# Edits to a minibinder against SitA

The target was the manganese ABC transporter periplasmic-binding protein SitA from Bacilli.

Target sequence: MIAKDPKNKEFYTKNLTSYINKLDKLDQEAKQKFSKIPENKKLIVTSEGCFKYFSKAYGVPSAYIWEINTEEEGTPEQTTSLVRKLKEGPTPSALFVESSVDDRPMKTISKETGISIYSKIFTDSIANKGEEGDSYYSMMKWNLDKIAEGLSQ

Starting binder sequence: SEFFQARMQLMFVKELLDFAKEDKDDDPEDVRKVIEEALSRLREFAAEMAEEAAEEGGKKKDDDDEEAREEAEFFRELEELEKEAEEFLASIQ

Here is the predicted structure of the unmutated complex.
């Protein structure tokens, strides 16, 4: 059959087509999990303000300590502001820290709010070869799984 | 924000291309369509970034600006990826 029927796409190969099917499945499973998180806990908290597209894609608002590309990262003013915001709500059950940033500012947030840092997440770099997150798929799977797990606690 | 998403898009297309180059089972026409669509979306994203940079032109003249360096690196990597992808697409015609 020369023309392809979209519903039969997943039956052709283990290479490119199966890779795309794995990504689609990951995406749909994540959306399902995020839809079950109560609104008063539905907030992804990270160090940098870089989750705008994630928020749109999955319907999870974001909060952060500092804006991307700022020279001042983790100031007392920034941390105090986020702590206050988390006390007002939404108040998630987990915090996250990007693998590429200093975790000390988020540890301060964790101490001040009592909310645990659940996991690191990957943003703009792949983990070392042989570690989880060493490919686009494994990075996305790690991020989505950890965020869903942490926020569902 | 823009560089996080930009890096994610580059990584995605690079990984698609790596899978496509090793793909022995898929119909070459289906592989071509997937890669062409991915390139098209990446180019649209890059065009949007370029338009936003032009609107902010006054702040982008400082060569020591880390954001300007990251933007230049993104477009260099994009050009290299596009060349690699076009060579691949030509090889499977």
């Amino acid at each position: 059959m020369i023309a392809k029927d979209p519903k039969n796409k997943e039956f052709y190969t283990k290479n490119l087509t199966s890779y795309i099917n794995k990504l689609d499945k990951l995406d749909q499973e994540a959306k399902q999990k995020f839809s079950k998180i109560p609104e008063n806990k539905k907030l992804i908290v990270t160090s940098e303000g870089c989750f705008k597209y994630f928020s749109k894609a999955y319907g999870v608002p974001s909060a952060y300590i500092w804006e991307i590309n700022t020279e001042e990262e983790g100031t007392p003013e920034q941390t105090t502001s986020l702590v206050r915001k988390l006390k007002e709500g939404p108040t998630p059950s987990a915090l996250f820290v990007e693998s590429s940033v200093d975790d000390r500012p988020m540890k301060t947030i964790s101490k001040e709010t009592g909310i645990s840092i659940y996991s690191k997440i990957f943003t703009d770099s792949i983990a070392n070869k042989g570690e989880e997150g060493d490919s686009y798929y494994s990075m996305m799977k790690w991020n989505l799984d950890k965020i869903a797990e942490g926020l569902s606690q | 924000s823009e560089f996080f998403q930009a890096r994610m898009q580059l990584m995605f297309v690079k990984e698609l291309l790596d899978f496509a180059k090793e793909d022995k089972d898929d119909d070459p026409e289906d592989v071509r369509k997937v890669i062409e669509e991915a390139l098209s979306r990446l180019r649209e994203f890059a065009a949007e970034m370029a338009e936003e940079a032009a609107e902010e032109g006054g702040k982008k003249k400082d060569d020591d600006d880390e954001e300007a360096r990251e933007e230049a690196e993104f477009f260099r990597e994009l050009e290299e990826l596009e060349k690699e992808a076009e060579e691949f697409l030509a090889s499977i015609q």

All structures and binding effects described here were computational predictions, not experimental measurements.

## 1. Mutant Q5K, F19V

Together, Q5K and F19V gave much lower predicted affinity than the starting design, which remained the reference (the best design so far). In the binder's first helix, Gln5 had rested against target Tyr53, and Phe19 against target Leu16 and Tyr19. The mutant could not be placed reliably on SitA. Either the added charge or the smaller hydrophobic side chain may have been responsible.

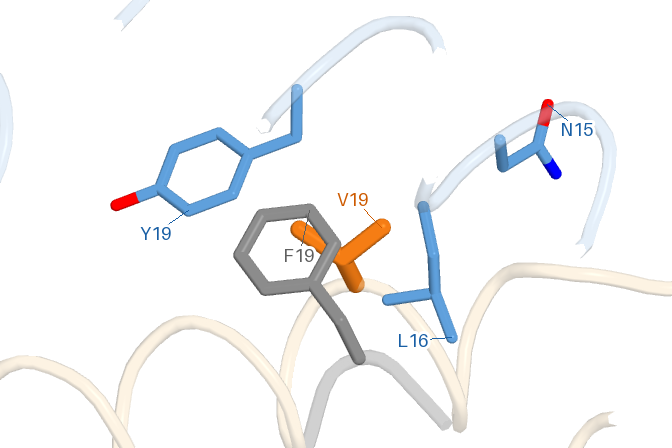
F19V is shown with the old side chain in gray, the new one in orange, and target Asn15, Leu16 and Tyr19 in blue. Here and below, any dashes link polar atoms that lie close in one sampled model; the text counts only contacts that most of the models share.

## 2. Mutant R7K, E15I

The predicted effect of R7K with E15I was strongly negative. Both sites lay in the first helix, where Arg7 had no consistent partner but Glu15 hydrogen-bonded to target Tyr19 and the backbone of Tyr136. An isoleucine side chain cannot form such bonds, a plausible reason that no convincing binding mode emerged, although the edits were not separated.

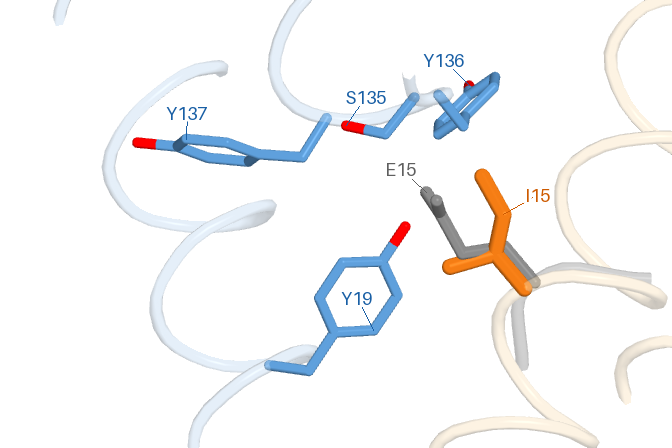
E15I is overlaid on the reference pose near target Tyr19, Ser135, Tyr136 and Tyr137.

## 3. Mutant R7I

R7I alone lowered predicted affinity sharply. Binder Arg7 had made no stable contact, and the mutant's placement was uncertain, so the contacts did not explain the result. A branched hydrophobe may have been a poor substitute for a long, positive side chain near target Asp124.

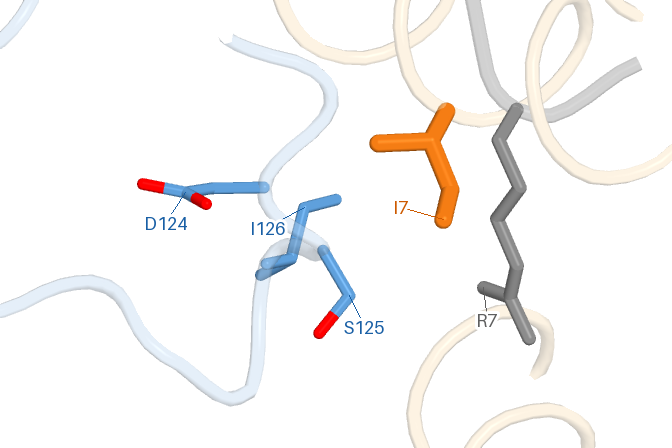
R7I is shown beside target Asp124, Ser125 and Ile126.

## 4. Mutant Q5I, D23N

Combining Q5I and D23N had a large negative predicted effect. Binder Gln5 had contacted target Tyr53, while Asp23, in the loop after the first helix, lay against target Asn15 and hydrogen-bonded to the backbone of target Leu16. No dependable complex was obtained. Branching at position 5 or loss of charge at position 23 could have contributed.

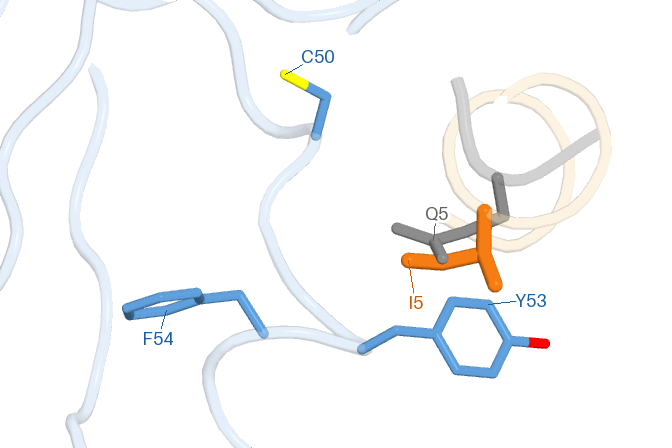
Q5I is superimposed on the reference pose with target Cys50, Tyr53 and Phe54.

## 5. Mutant D23Y, D25S

Predicted affinity was far lower with D23Y and D25S. These edits removed two loop carboxylates: Asp23, bonded to the backbone of target Leu16, and Asp25, which touched target Thr13. The mutant's position on SitA was unresolved. Acidic side chains often suit the exposed backbone NH groups at the start of a helix, and that match may have been lost.

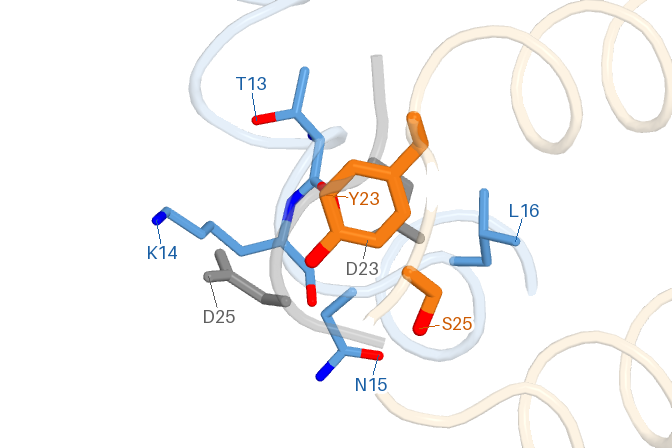
D23Y and D25S appear with target Thr13, Lys14, Asn15 and Leu16.

## 6. Mutant D26E

D26E lowered predicted affinity. In the binder loop, Asp26 had hydrogen-bonded to the target backbone at Leu16 and Thr17 and to the Thr17 side chain; Glu26 kept only the side-chain bond. Binder Asp23 also lost its bond to target Leu16, and Glu15 its packing against target Tyr19. Since the charge was unchanged, the extra methylene probably disturbed the loop's fit in this background.

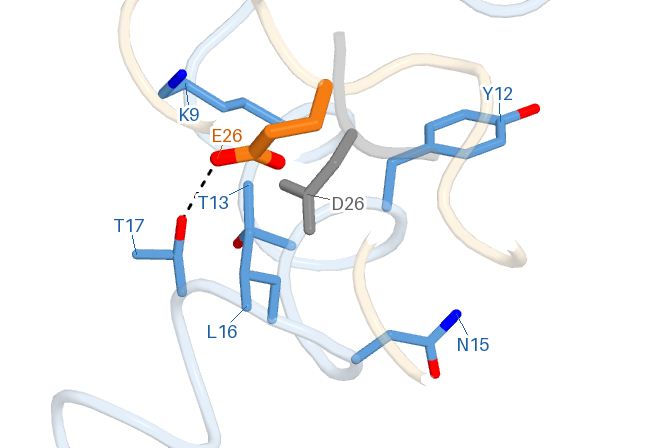
D26E is shown among target residues including Asn15, Leu16 and Thr17.

## 7. Mutant S1G, F19Q

For S1G with F19Q, the predicted effect was strongly negative. Binder Ser1 had only grazed target Gly49, Cys50 and Ile68, whereas Phe19 lay against target Leu16 and Tyr19. The mutant had no well-defined binding mode. A polar amide would suit that nonpolar patch poorly, though the terminal glycine could not be excluded as a cause.

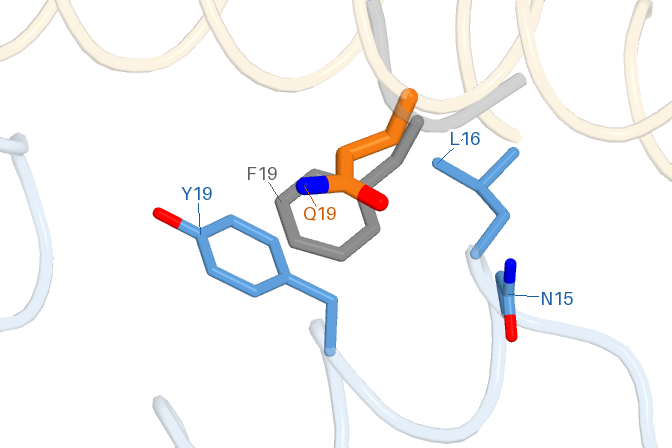
F19Q is drawn with target Asn15, Leu16 and Tyr19.

## 8. Mutant D23S, E67Y

The mutant carrying D23S and E67Y had lower predicted affinity. Binder Ser23 merely brushed target Leu16, without the aspartate's backbone bond or its contact with target Asn15. In the third helix, Glu67 had lightly touched target Asn69, and Tyr67 found no lasting partner. The binder shifted, losing Glu15 packing against target Tyr19 and the Asp26 bond to the backbone of target Thr17. Weaker loop anchoring was one possible explanation.

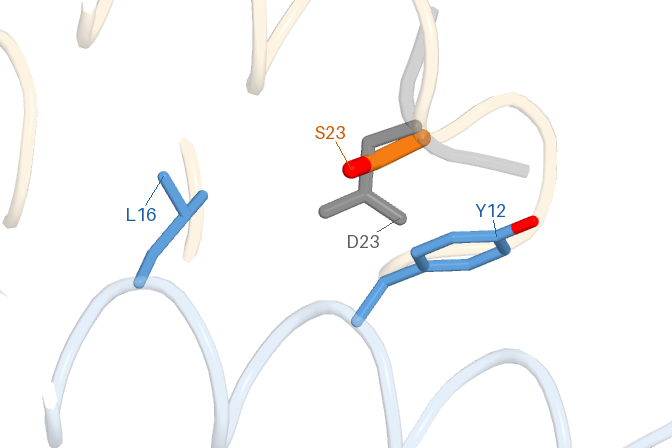
D23S is shown near target Tyr12 and Leu16, with the old binder overlaid on the new pose.

## 9. Mutant E15L

With E15L alone, predicted affinity was much lower. Binder Glu15 had both packed against and hydrogen-bonded to target Tyr19 and Tyr136, and the mutant could not be positioned with confidence. Leucine offers similar bulk without hydrogen-bond acceptors, suggesting that this site needed the carboxylate despite its aromatic surroundings.

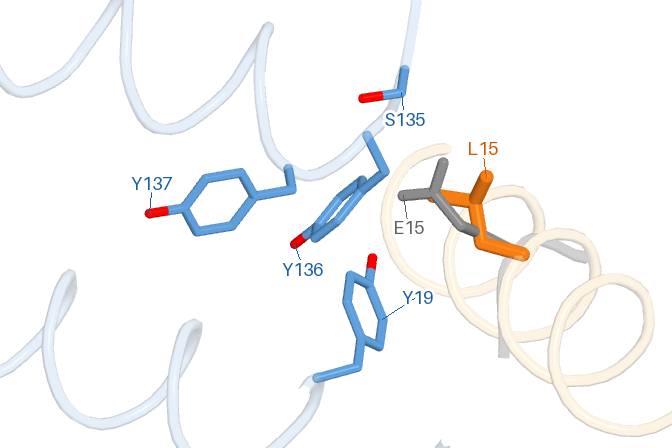
E15L is laid onto the reference pose beside target Tyr19, Ser135, Tyr136 and Tyr137.

## 10. Mutant Q5R

Q5R had a strongly negative predicted effect, leaving the starting design as the reference. Binder Gln5 had sat against target Tyr53, but no trustworthy arrangement was found for Arg5. Although arginine can stack on aromatic rings, its length or charge apparently did not suit this site.

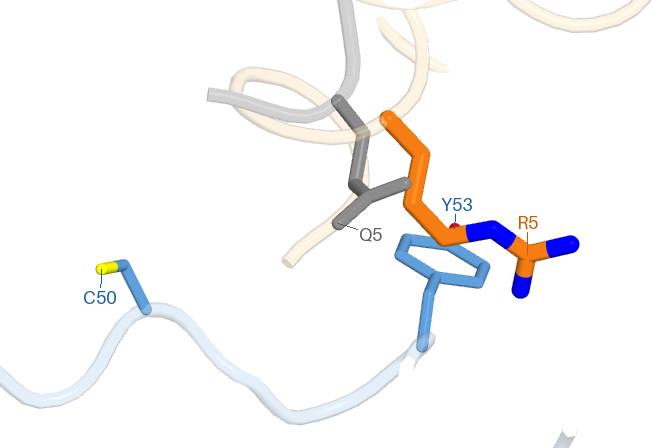
Q5R is overlaid on the reference pose with target Cys50 and Tyr53.

## 11. Mutant D26E, E70R

Predicted affinity was higher with D26E and E70R, and this mutant became the reference. Binder Glu26 retained the backbone and side-chain bonds to target Thr17, trading the bond to target Leu16 for packing against that residue and Lys14. Binder Asp23 gained a bond to the backbone of target Asn15, while Met8 and Val34 lost contact with target Tyr136 and Leu16, respectively.

In the third helix, Glu70 had skimmed target Asn69, and Arg70 instead just reached target Asp124. Because D26E alone had been unfavorable, E70R appeared to make the difference, at least alongside Glu26. Charge attraction was a reasonable inference, but so light a contact did not fully explain the gain.

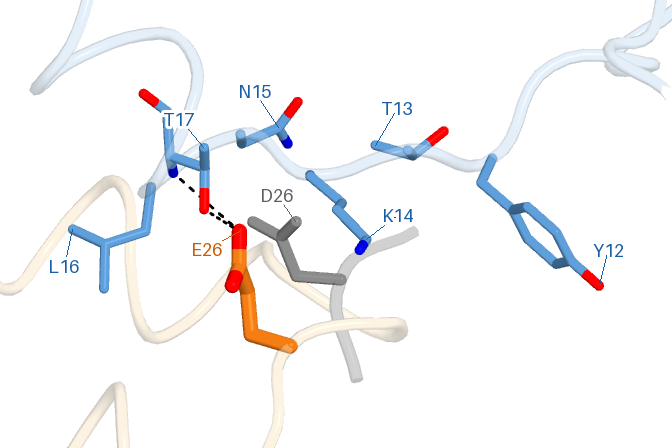
D26E appears with target residues Tyr12 through Thr17.

## 12. Mutant Q5I

Added to the new reference, Q5I made predicted affinity far lower. Glutamine at this binder position had contacted target Tyr53; with isoleucine, the complex was poorly defined. The edit was thus unfavorable without D23N, suggesting that a branched hydrophobe could not replace the flexible, neutral amide.

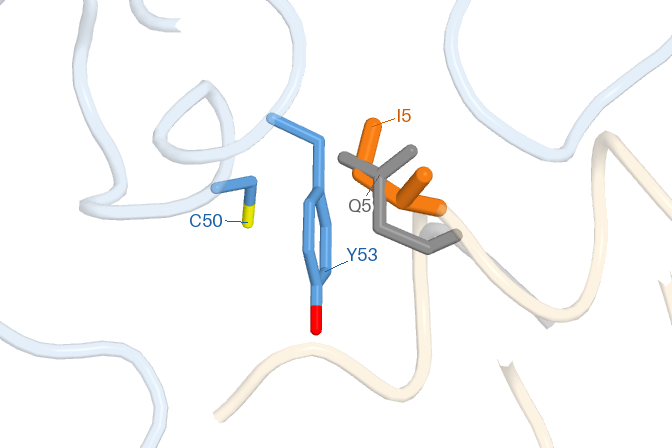
Q5I is shown next to target Cys50 and Tyr53.

## 13. Mutant F12S

The predicted effect of F12S was large and negative. From the first helix, Phe12 had nestled among target Tyr19, Leu23 and Tyr136. No reliable placement was found with serine, whose small polar side chain would probably leave this hydrophobic site unfilled.

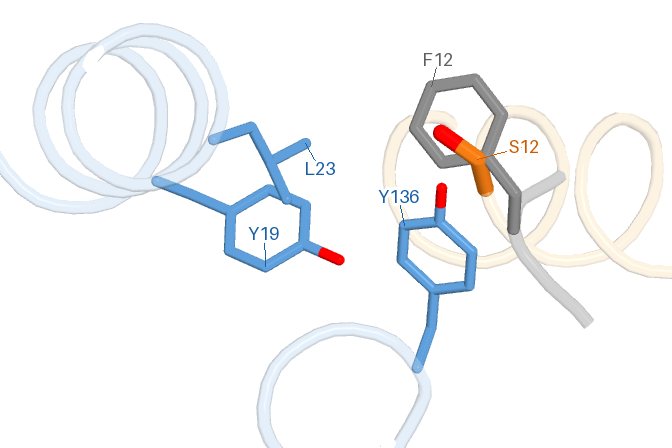
F12S is drawn among target Tyr19, Leu23 and Tyr136.

## 14. Mutant E15L

E15L, tested on the updated reference, again gave much lower predicted affinity. Here binder Glu15 had hydrogen-bonded to target Tyr19 and to the target backbone at Tyr136 and Tyr137. The mutant's binding mode was uncertain, reinforcing the inference that nonpolar bulk could not substitute for these bonds.

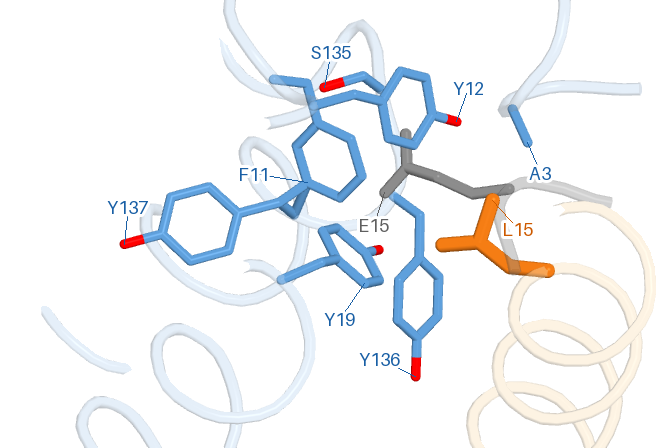
E15L is shown with target residues including Tyr19, Ser135, Tyr136 and Tyr137.

## 15. Mutant E67F

E67F had a positive predicted effect and joined D26E and E70R in the reference. Binder Glu67 had touched and hydrogen-bonded to target Asn69; Phe67 gave up the bond but lay against both Ile68 and Asn69 in that target loop. Covering the nonpolar isoleucine may have supplied the gain. Tyrosine had made no such contact in mutant 8, but it carried a hydroxyl and came with D23S in a different background.

Elsewhere, binder Met11 moved from target Ile126 to Asp124 and Ser125, and Glu15 gained contact with target Ser135. Binder Phe19 and Phe45 lost their packing against target Leu16 and Tyr53, respectively.

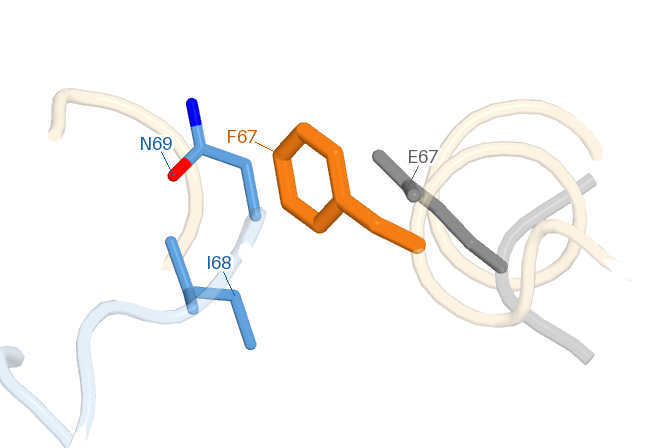
E67F appears beside target Ile68 and Asn69.

## 16. Mutant Q5K

Predicted affinity fell steeply with Q5K. The edit replaced the glutamine beside target Tyr53, and no credible complex resulted. Lysine, arginine and isoleucine had now each been unfavorable alone, so charge could not be the whole explanation; the site seemed to favor glutamine's shape and neutral polarity together.

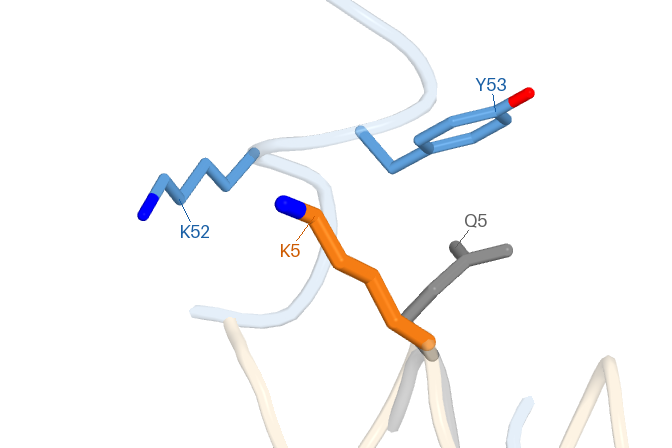
Q5K is superimposed on the reference pose near target Lys52 and Tyr53.

## 17. Mutant D23S, E66R

D23S with E66R produced a strongly negative predicted effect, and neither edit was kept. Binder Ser23 hydrogen-bonded to target Asn15 but lacked the aspartate's bonds to the target backbone at Asn15 and Leu16. In the third helix, Arg66 reached target Glu71, whereas Glu66 had had no regular partner. The binder shifted, and Glu26 lost its bond to the side chain of target Thr17. Loop anchoring may again have suffered, although Arg66 could also have driven the shift.

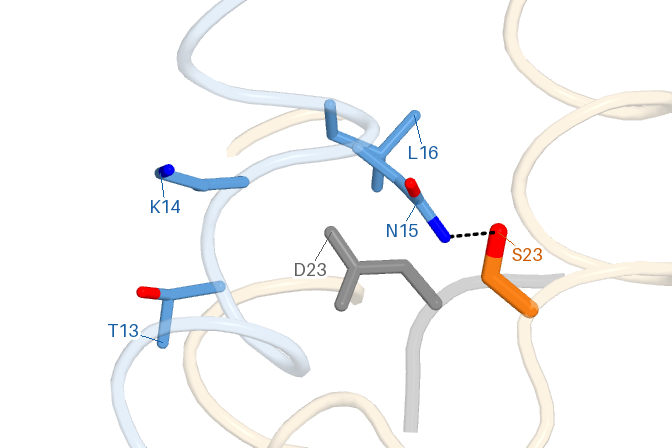
D23S is shown with target Thr13, Lys14, Asn15 and Leu16.

## Final design and target preferences

The best design was mutant 15, which carried D26E, E67F and E70R and had much higher predicted affinity than the start.

Final sequence: SEFFQARMQLMFVKELLDFAKEDKDEDPEDVRKVIEEALSRLREFAAEMAEEAAEEGGKKKDDDDEFARREAEFFRELEELEKEAEEFLASIQ

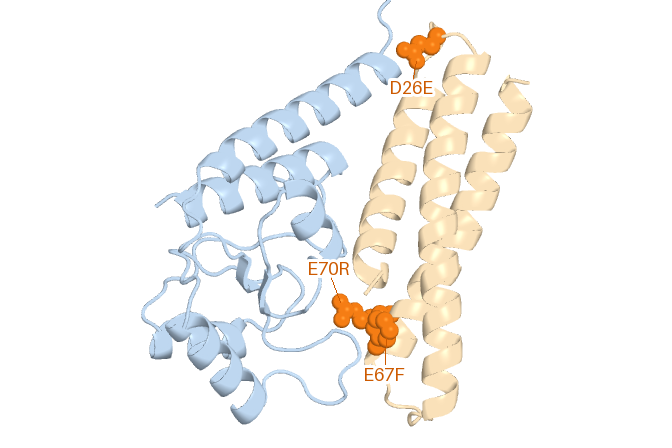
The final complex is shown with the target in pale blue, the binder in pale orange, and the side chains changed by D26E, E67F and E70R as orange spheres.

The final interface was modelled with confidence. Along the binder's first helix, the predictions favored glutamine at position 5 against target Tyr53, a large hydrophobe at 12 against target Leu23 and Tyr136, and glutamate at 15 bonding to target Tyr19 and the backbone of Tyr136 and Tyr137. Arginine was preferred at 7, where it ultimately bonded to the backbone of target Asp124. Binder Phe3, Phe4, Met8, Met11, Leu16 and Phe19 supplied further packing, though none was tested alone.

In the binder loop, the predictions favored acidic residues at 23 and 26, facing the target backbone from Asn15 to Thr17. In the third helix, they favored phenylalanine at 67 against target Ile68 and Asn69, and arginine at 70, which formed salt bridges with target Glu48 and Asp124 in the final model.

The predictions disfavored basic or branched residues at 5, aliphatic replacements at 7 or 15, a small polar residue at 12, and Glu26 without Arg70. Replacing Phe19 or Asp23 also consistently accompanied lower predicted affinity, although that evidence came only from paired edits.